Designing a minibinder against hemerythrin

A tyrosine, with a ring that can both meet nonpolar atoms and form hydrogen bonds, marks one end of a mostly helical site on hemerythrin from Anaerosporobacter. Our subject is an 85-residue minibinder directed at this surface.

Target sequence: MLDFKFDWCKEMETGIPLMDSQHKELFHIGRNLEQLVICHCIGVTNKQLLDIILELREYVGYHCYHEEELMKEHNYPDIDTHKKKHAEIIQYILDIDCKKLSEEPYRILCEVKTYLQEWVFGHILIDDVAFGKYLSIHTLNN

Starting binder: MSRREYRRRRRRRVRSWRRAAKTKGGRQRREFERRVAAQSGDFDPELIELLEEILVEAFLVEPLRRRGVEDVTDDELDAYLAELQ

Folding the sequences together gives this model.
Amino acid sequence: MLDFKFDWCKEMETGIPLMDSQHKELFHIGRNLEQLVICHCIGVTNKQLLDIILELREYVGYHCYHEEELMKEHNYPDIDTHKKKHAEIIQYILDIDCKKLSEEPYRILCEVKTYLQEWVFGHILIDDVAFGKYLSIHTLNN
Amino acid sequence: MSRREYRRRRRRRVRSWRRAAKTKGGRQRREFERRVAAQSGDFDPELIELLEEILVEAFLVEPLRRRGVEDVTDDELDAYLAELQ
């Protein structure tokens, strides 16, 4: 298994400025989580752990909501596929047990980091970039 | 909608839930309290408030979002809670 960092790169750009900005902010949240993992959660407080989960839940929900509304506005044919993937990550984040996180922060954050990396590559790099191309073709000039 | 506006609306929904929970009972309120208790561990009151904020999104806001309610007002939350009695 490769240990990927949450680093923004050009291949992740959808060409939709607001979506790209939201993806960068999600990466920032992932970097904050990664920093705790790198330090093996030494000295981490329960408040820091809960703040990260709260921000992750809020931002993923916000991003998925915004993306689905944009797809609906433009009658994107694959919107149902996106909604399914969005529901899956939202449910994963909602199922994170905050008591277990407090008891085993390093193990739980490692699992969350891995899940986010896999979701990012499977969703942003493929599905969201494809949506950006669709929108470019159907809403922009030659 | 901006992320700042989204966060402000989310915090408003948490306050509305807490207000409704103090004045109304029911199966949904008991289930939410059970989830809070199951995850609170030895958290002090400030951390329990943060945990409650984390859980409200899962328990209340997401079902309303799936109904297409983009801005959940206190009245809409109250109506939803009344439906679940």
């Amino acid at each position: 298994m490769l240990d990927f960092k949450f680093d923004w790169c050009k291949e992740m750009e959808t060409g939709i400025p607001l979506m790209d900005s939201q993806h960068k902010e999600l990466f920032h949240i992932g970097r904050n989580l990664e920093q705790l993992v790198i330090c093996h959660c030494i000295g981490v407080t329960n408040k820091q752990l809960l703040d990260i989960i709260l921000e992750l839940r809020e931002y993923v929900g916000y991003h998925c909501y915004h993306e689905e509304e944009l797809m609906k506005e433009h009658n994107y044919p694959d919107i149902d596929t996106h909604k399914k993937k969005h529901a899956e990550i939202i449910q994963y984040i909602l199922d994170i047990d905050c008591k277990k996180l407090s008891e085993e922060p390093y193990r739980i954050l490692c699992e969350v980091k891995t899940y986010l990396q896999e979701w990012v590559f499977g969703h942003i790099l493929i599905d969201d970039v494809a949506f950006g191309k669709y929108l470019s073709i159907h809403t922009l000039n030659n | 909608m901006s992320r700042r506006e989204y966060r402000r609306r989310r915090r408003r929904r948490v306050r509305s839930w807490r207000r409704a929970a103090k004045t109304k009972g029911g199966r949904q309120r008991r289930e939410f309290e059970r989830r809070v208790a199951a995850q609170s561990g030895d958290f002090d009151p400030e951390l329990i408030e943060l945990l409650e904020e984390i859980l409200v999104e899962a328990f209340l806001v997401e079902p309303l979002r799936r109904r297409g309610v983009e801005d959940v007002t206190d009245d809409e939350l109250d109506a939803y809670l009344a439906e679940l009695q």

Every structure and every change in binding described here is a computational prediction, unconfirmed by measurement.

The tyrosine is the target's Tyr62, and the binder's Met1, Arg3 and Tyr6 gather around it. Arginines of the binder's first helix form salt bridges with nearby target glutamates, notably Glu58. Further along, the binder's Phe43 and third helix cover a largely nonpolar stretch that includes the target's Leu50, Ile53, Leu54, Leu94 and Cys98. All mutations are in the binder, and each mutant is compared with its parent, the best design up to that point.

The mutation Y6A is predicted to destabilize the complex severely. In the parent, Tyr6 of the first helix rests against the target's Glu58 and Tyr62, whereas the mutant cannot be placed on the target with confidence. Alanine leaves only a methyl group in place of the ring, so the lost surface probably helps to seat this helix.

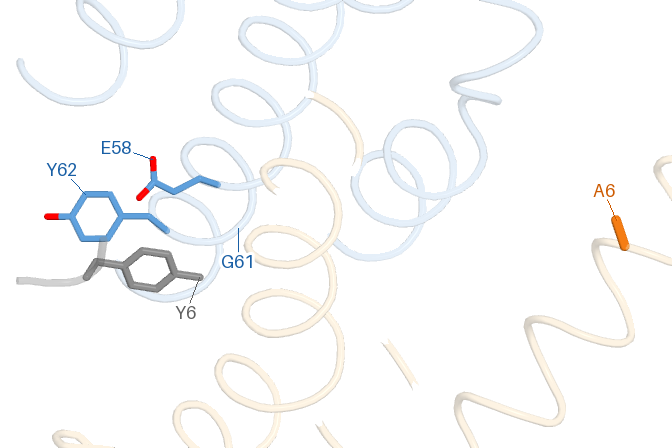
Y6A near the target's Glu58, Gly61 and Tyr62, with the mutant laid onto the parent's pose, the old side chain gray, the new one orange and target residues blue. In every panel, a dashed line is a polar contact in that particular model; a bond that most other predictions lack is treated as absent in the text.

With E31G and E62A together, the design ranks much lower and has no reliable placement. The binder's Glu31, in the second helix, makes no steady contact, and its Glu62, in the third, only grazes the target's Ile90. These contacts do not explain the loss. Glycine may weaken the second helix, but the two mutations are not separated.

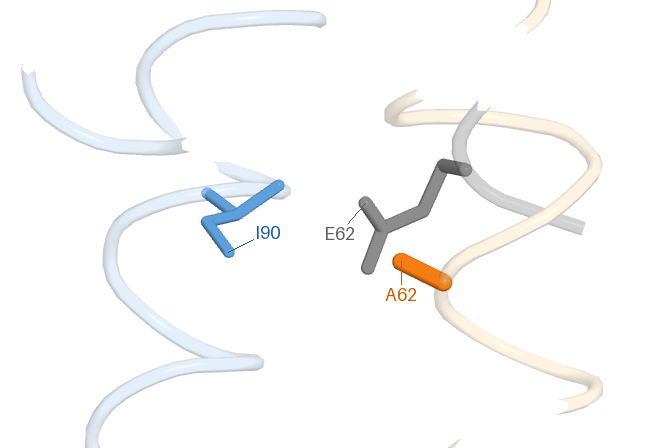
E62A beside the target's Ile90.

The combination of A58W and E70R is far inferior by the score. The parent's small Ala58 fits against the target's Leu94, and its loop residue Glu70 hydrogen-bonds to the target's Tyr65. The mutant's position is uncertain. Tryptophan may be too large for the space, or the charge reversal may disturb the loop's contact.

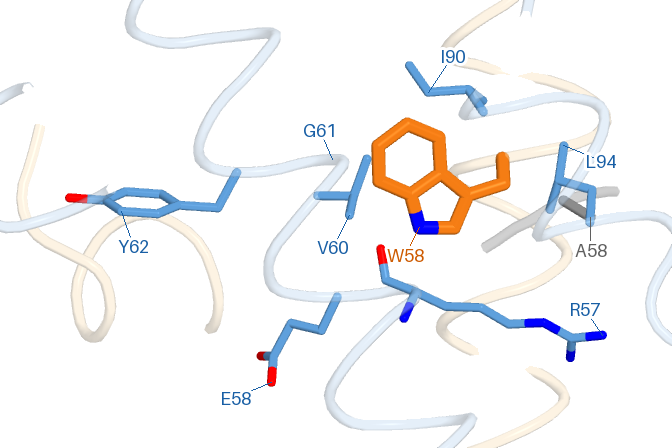
A58W among target residues including Arg57, Ile90 and Leu94.

A mutant carrying S2T, L47V and E53I ranks higher. The new side chains keep the old partners: the binder's Thr2 brushes the target's Tyr62, Val47 meets the target's Asn46 and Lys47, and Ile53 lies against the target's Leu54. Isoleucine plausibly suits that leucine better than a charged glutamate does, though no single mutation can take the credit.

Elsewhere, the binder's Tyr6 gains contact with the target's Gly61 and Tyr65 and hydrogen-bonds to the Gly61 backbone. Some contacts are lost, including the salt bridge from the binder's Arg3 to the target's Glu55. This mutant becomes the parent.

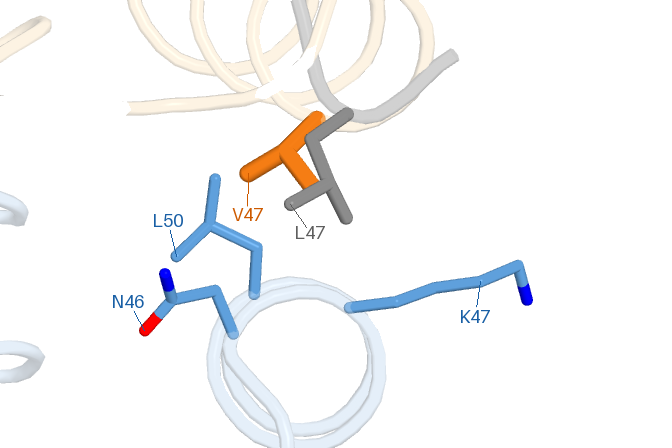
L47V beside the target's Asn46, Lys47 and Leu50.

Introducing M1V, L50Y and I54W makes the modelled interface deteriorate sharply, and no dependable arrangement remains. The parent's Met1 touches the target's Tyr62 and Tyr65, while its Leu50 and Ile54 both lie against the target's Leu50 and Leu54. Large rings may overcrowd this aliphatic patch, although the shorter side chain at position 1 could also contribute.

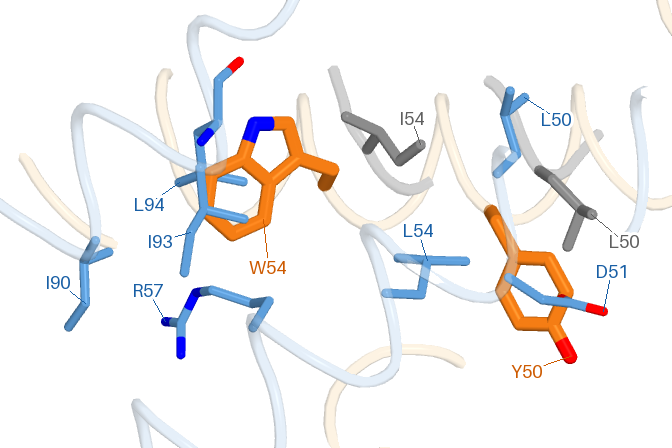
I54W and L50Y, laid onto the parent's pose, near target residues including Leu50, Leu54 and Leu94.

The mutations Y6I, Q39Y and E62V together rank far below the parent and leave the binder's location in doubt. Isoleucine cannot reproduce the ring of Tyr6 or its hydrogen bond to the target's Gly61. The parent's Gln39 also hydrogen-bonds to the backbone of the target's Cys98, and its Glu62 touches the target's Leu94. The result agrees with Y6A, but any of these changes could be responsible.

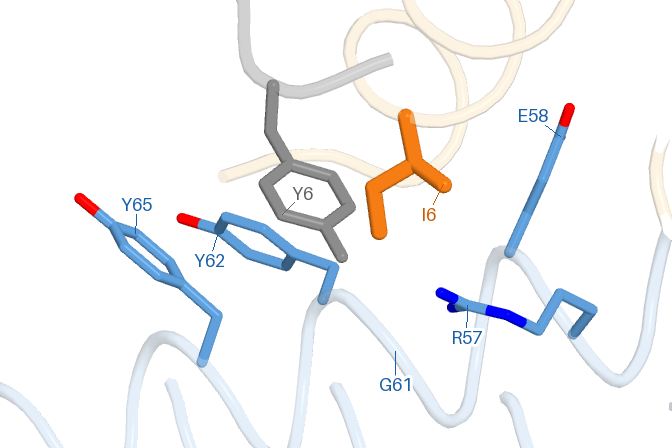
Y6I, laid onto the parent's pose, near target residues including Gly61, Tyr62 and Tyr65.

On its own, R3Y is predicted to stabilize the complex. The parent's Arg3 lies against the target's Tyr59 and Tyr62 and hydrogen-bonds to Tyr59. Tyrosine gives up that bond but keeps both aromatic neighbours and the backbone hydrogen bond to Tyr62. It also reaches the target's Glu58, as the binder's Arg7 now does. A rigid ring probably fills this aromatic corner better than a flexible arginine, and Tyr3 is carried forward.

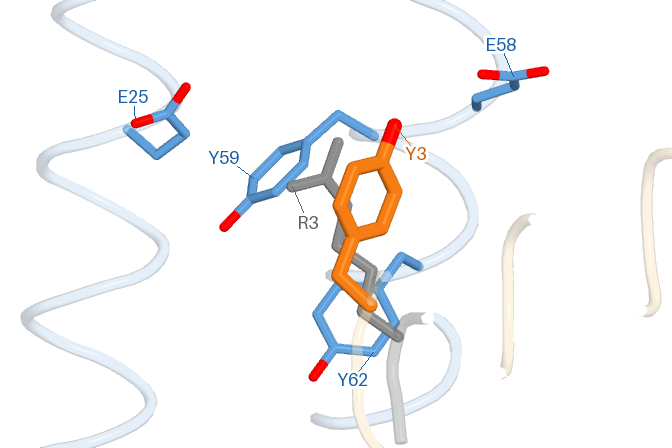
R3Y among the target's Glu25, Glu58, Tyr59 and Tyr62.

The pair L81A and A82E is superior by the score. Both positions lie in the binder's fourth helix, with no steady target contact before or after. New contacts appear elsewhere: the binder's Phe43 and Val47 meet the target's Leu50, and the binder's Leu50 meets the target's Asp51. The effect is presumably indirect, perhaps through the way the binder's helices settle together. Both mutations join the parent.

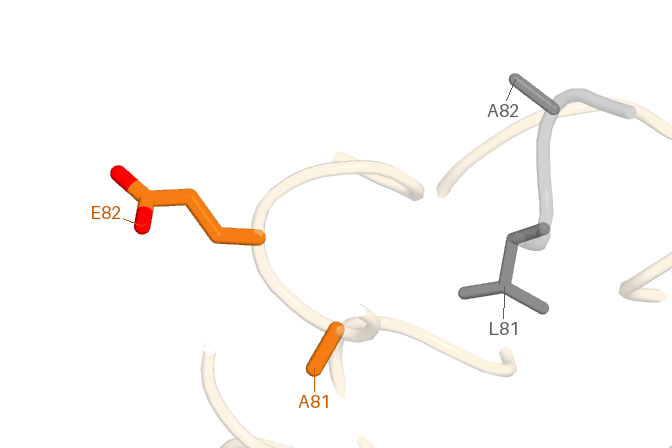
L81A and A82E, with the old binder laid onto the new pose and no target residue close enough to draw.

When T2S, R18L and V47L are combined, the design ranks much lower and loses its well-defined placement. The parent's Thr2 only skims the target's Tyr62, its Arg18 has no steady partner, and its Val47 sits against the target's Asn46, Lys47 and Leu50. The starting design accommodates both Ser2 and Leu47, so the cause may be Leu18 or the altered context. The contacts do not settle the matter.

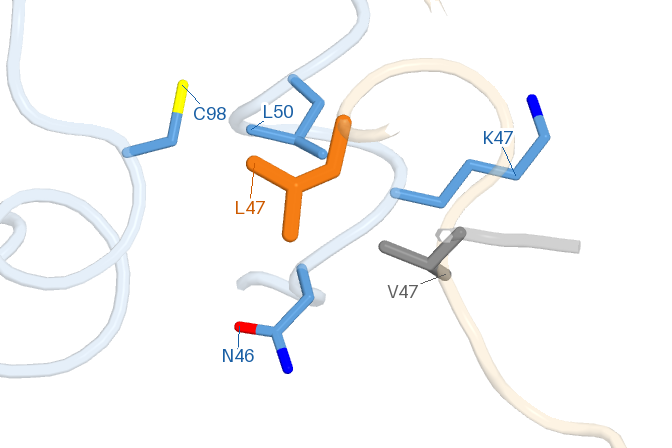
V47L, laid onto the parent's pose, near the target's Asn46, Lys47, Leu50 and Cys98.

Under M1I and E57A, the modelled interface deteriorates greatly. The binder's Ile1 keeps the backbone hydrogen bond to the target's Tyr62 but loses methionine's contact with Tyr65. In the third helix, Ala57 gives up glutamate's salt bridge to the target's Arg57 and its contact with Leu94. Hydrogen bonds from the binder's Tyr6 and Arg65 also disappear. New contacts with the target's Leu54 apparently fail to offset these losses.

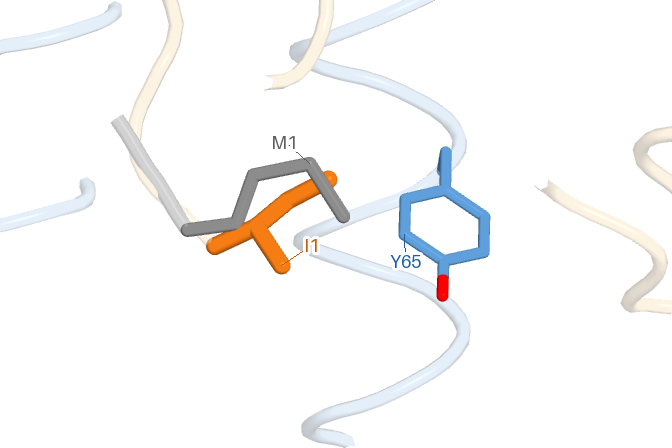
M1I beside the target's Tyr65.

The single mutation Y3D is predicted to destabilize the complex strongly, and the mutant finds no convincing position. It removes the ring that lies against the target's Glu58, Tyr59 and Tyr62. Aspartate also brings negative charge toward the target's Glu25, Glu55 and Glu58, so lost surface and repulsion probably act together.

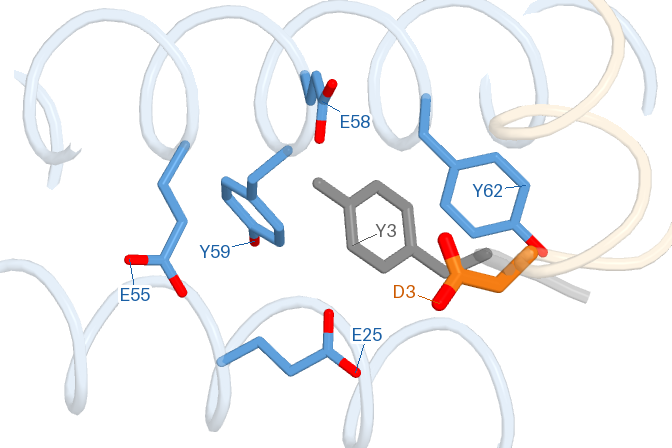
Y3D among the target's Glu25, Glu55, Glu58, Tyr59 and Tyr62.

A mutant with Y3R, I54M and E57Q is markedly inferior by the score, with no trustworthy placement. It surrenders the binder's Tyr3 ring, alters Ile54 where it meets the target's Leu50 and Ile53, and removes the charge that pairs with the target's Arg57. Earlier parents tolerate Arg3, which suggests that the third-helix mutations share in so large a loss.

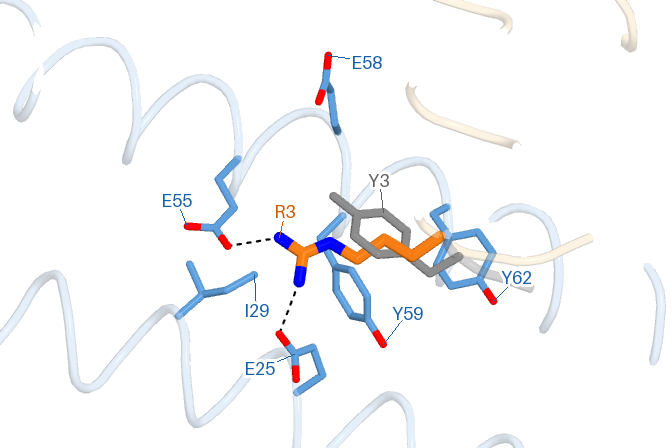
Y3R near target residues including Glu25, Glu55, Glu58, Tyr59 and Tyr62.

With R10Y alone, the design ranks far lower. The parent's Arg10 lies close to the like charge of the target's Arg57, and tyrosine removes that pairing while touching the target's Glu58. However, the binder's Tyr3 loses Glu58, its Phe43 loses the target's Leu50, and its Leu50 loses the target's Asp51. The ring may shift the whole binder, so relieving an apparent repulsion need not help.

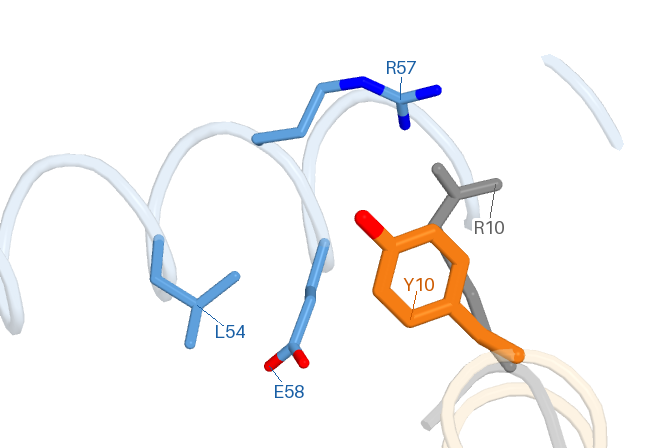
R10Y near the target's Leu54, Arg57 and Glu58.

The mutation L50I causes a large deterioration of the modelled interface. The binder's residue 50 still touches the target's Leu50 but trades Asp51 for Leu54. The binder's Val47 loses the target's Leu50, and its Arg65 loses a hydrogen bond to the target's Gln91. New contacts form, including a salt bridge from the binder's Glu62 to the target's Arg57, yet do not compensate. Isoleucine branches closer to the backbone than leucine, which may reseat the third helix.

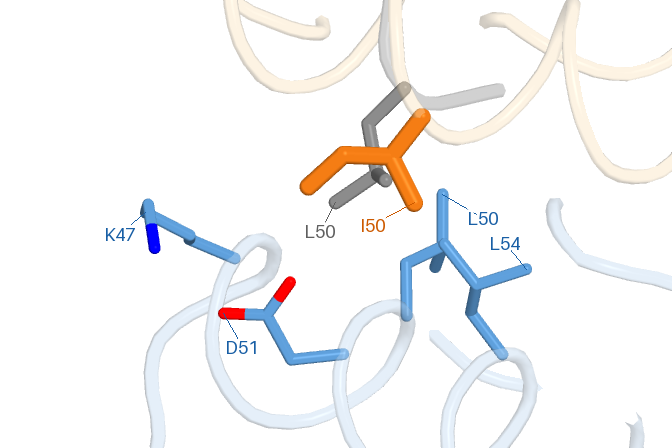
L50I among the target's Lys47, Leu50, Asp51 and Leu54.

Together, Y6F, R11L and A58Y are predicted to destabilize the complex greatly, leaving its geometry unresolved. Phenylalanine lacks the hydroxyl with which Tyr6 can bond to the target's Gly61. Leucine cannot keep the salt bridge from Arg11 to the target's Glu58, and tyrosine adds bulk where Ala58 just reaches the target's Leu94. Each is a plausible cause, so the hydroxyl's own worth remains unknown.

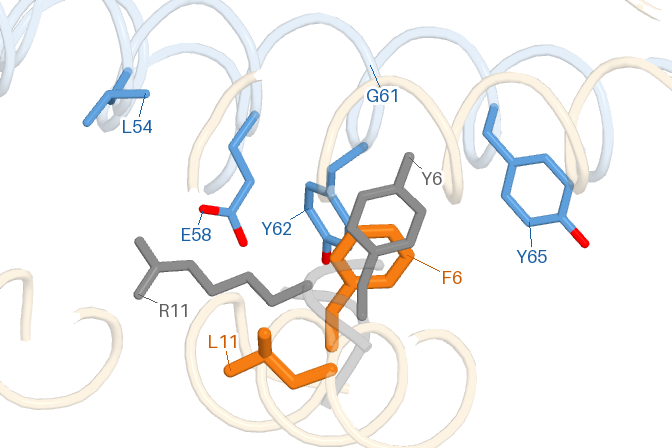
Y6F and R11L near the target's Leu54, Glu58, Gly61, Tyr62 and Tyr65.

The R65I mutant is much inferior by the score. The parent's Arg65, in the third helix, hydrogen-bonds to the target's Gln91, whereas isoleucine only brushes the target's Arg57. Contacts shift along the helix, with the binder's Ala58 taking over from Glu57 against the target's Leu94. The long polar side chain probably helps hold this helix in position.

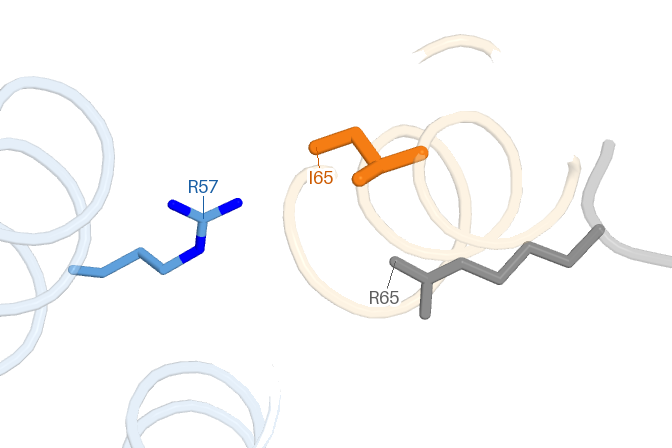
R65I near the target's Arg57, with the old binder laid onto the new pose.

Combining R10W with E57Y gives a design that ranks far lower. The binder's Trp10 finds no steady partner, and its Tyr57 touches the target's Glu58 in place of Arg57 and Leu94. The binder's Ile53 and Ile54 gain nonpolar contacts, but the salt bridge to the target's Arg57 is gone. Either mutation could explain the result, since R10Y and the other mutants that replace Glu57 also rank much lower.

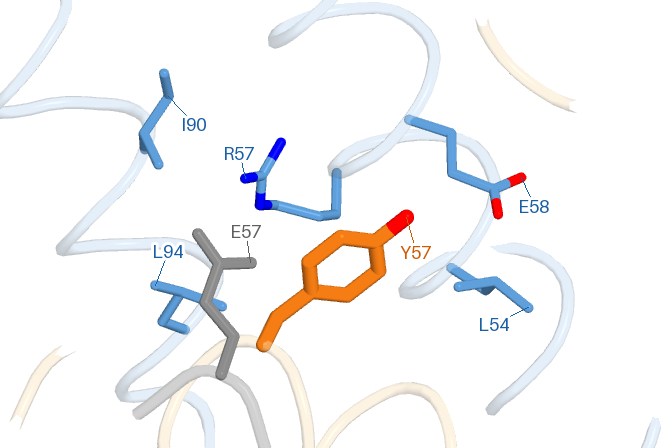
E57Y among the target's Leu54, Arg57, Glu58, Ile90 and Leu94.

The best design overall carries S2T, R3Y, L47V, E53I, L81A and A82E. It ranks far higher than the starting binder, and its interface is predicted with confidence.

Final binder: MTYREYRRRRRRRVRSWRRAAKTKGGRQRREFERRVAAQSGDFDPEVIELLEIILVEAFLVEPLRRRGVEDVTDDELDAYAEELQ

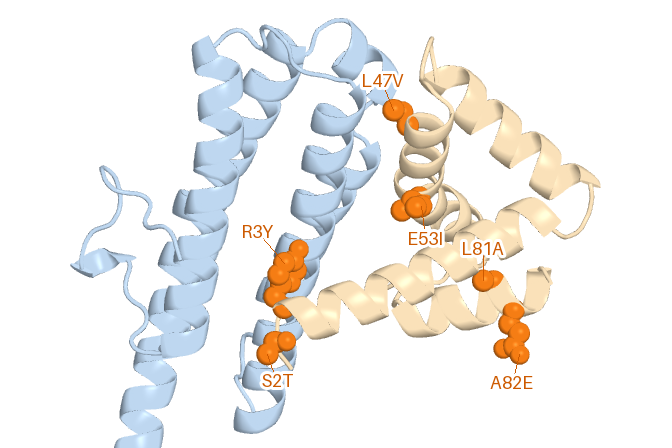
The whole final complex, with the target pale blue, the binder pale orange and the side chains that differ from the start as orange spheres.

For this target, the predictions favor tyrosines at binder positions 3 and 6, around the target's Tyr62. Both are supported by single mutations, as are Leu50 against the nonpolar patch, Arg65 reaching the target's Gln91, and arginine over tyrosine at position 10. With less direct evidence, they favor keeping the binder's Phe43, Val47, Leu51 and Ile54 around the target's Leu50, and the charge pairs of Arg11 with the target's Glu58 and Glu57 with the target's Arg57.

The predictions disfavor aspartate at binder position 3, alanine at 6, and isoleucine at 50 or 65. Large rings at positions 50, 54, 57 and 58 also appear unwelcome, although they are only tried alongside other mutations. The preferred binder offers aromatic rings to the target's tyrosines, moderately sized aliphatic side chains to its leucines, and complementary polar partners to the residues around them.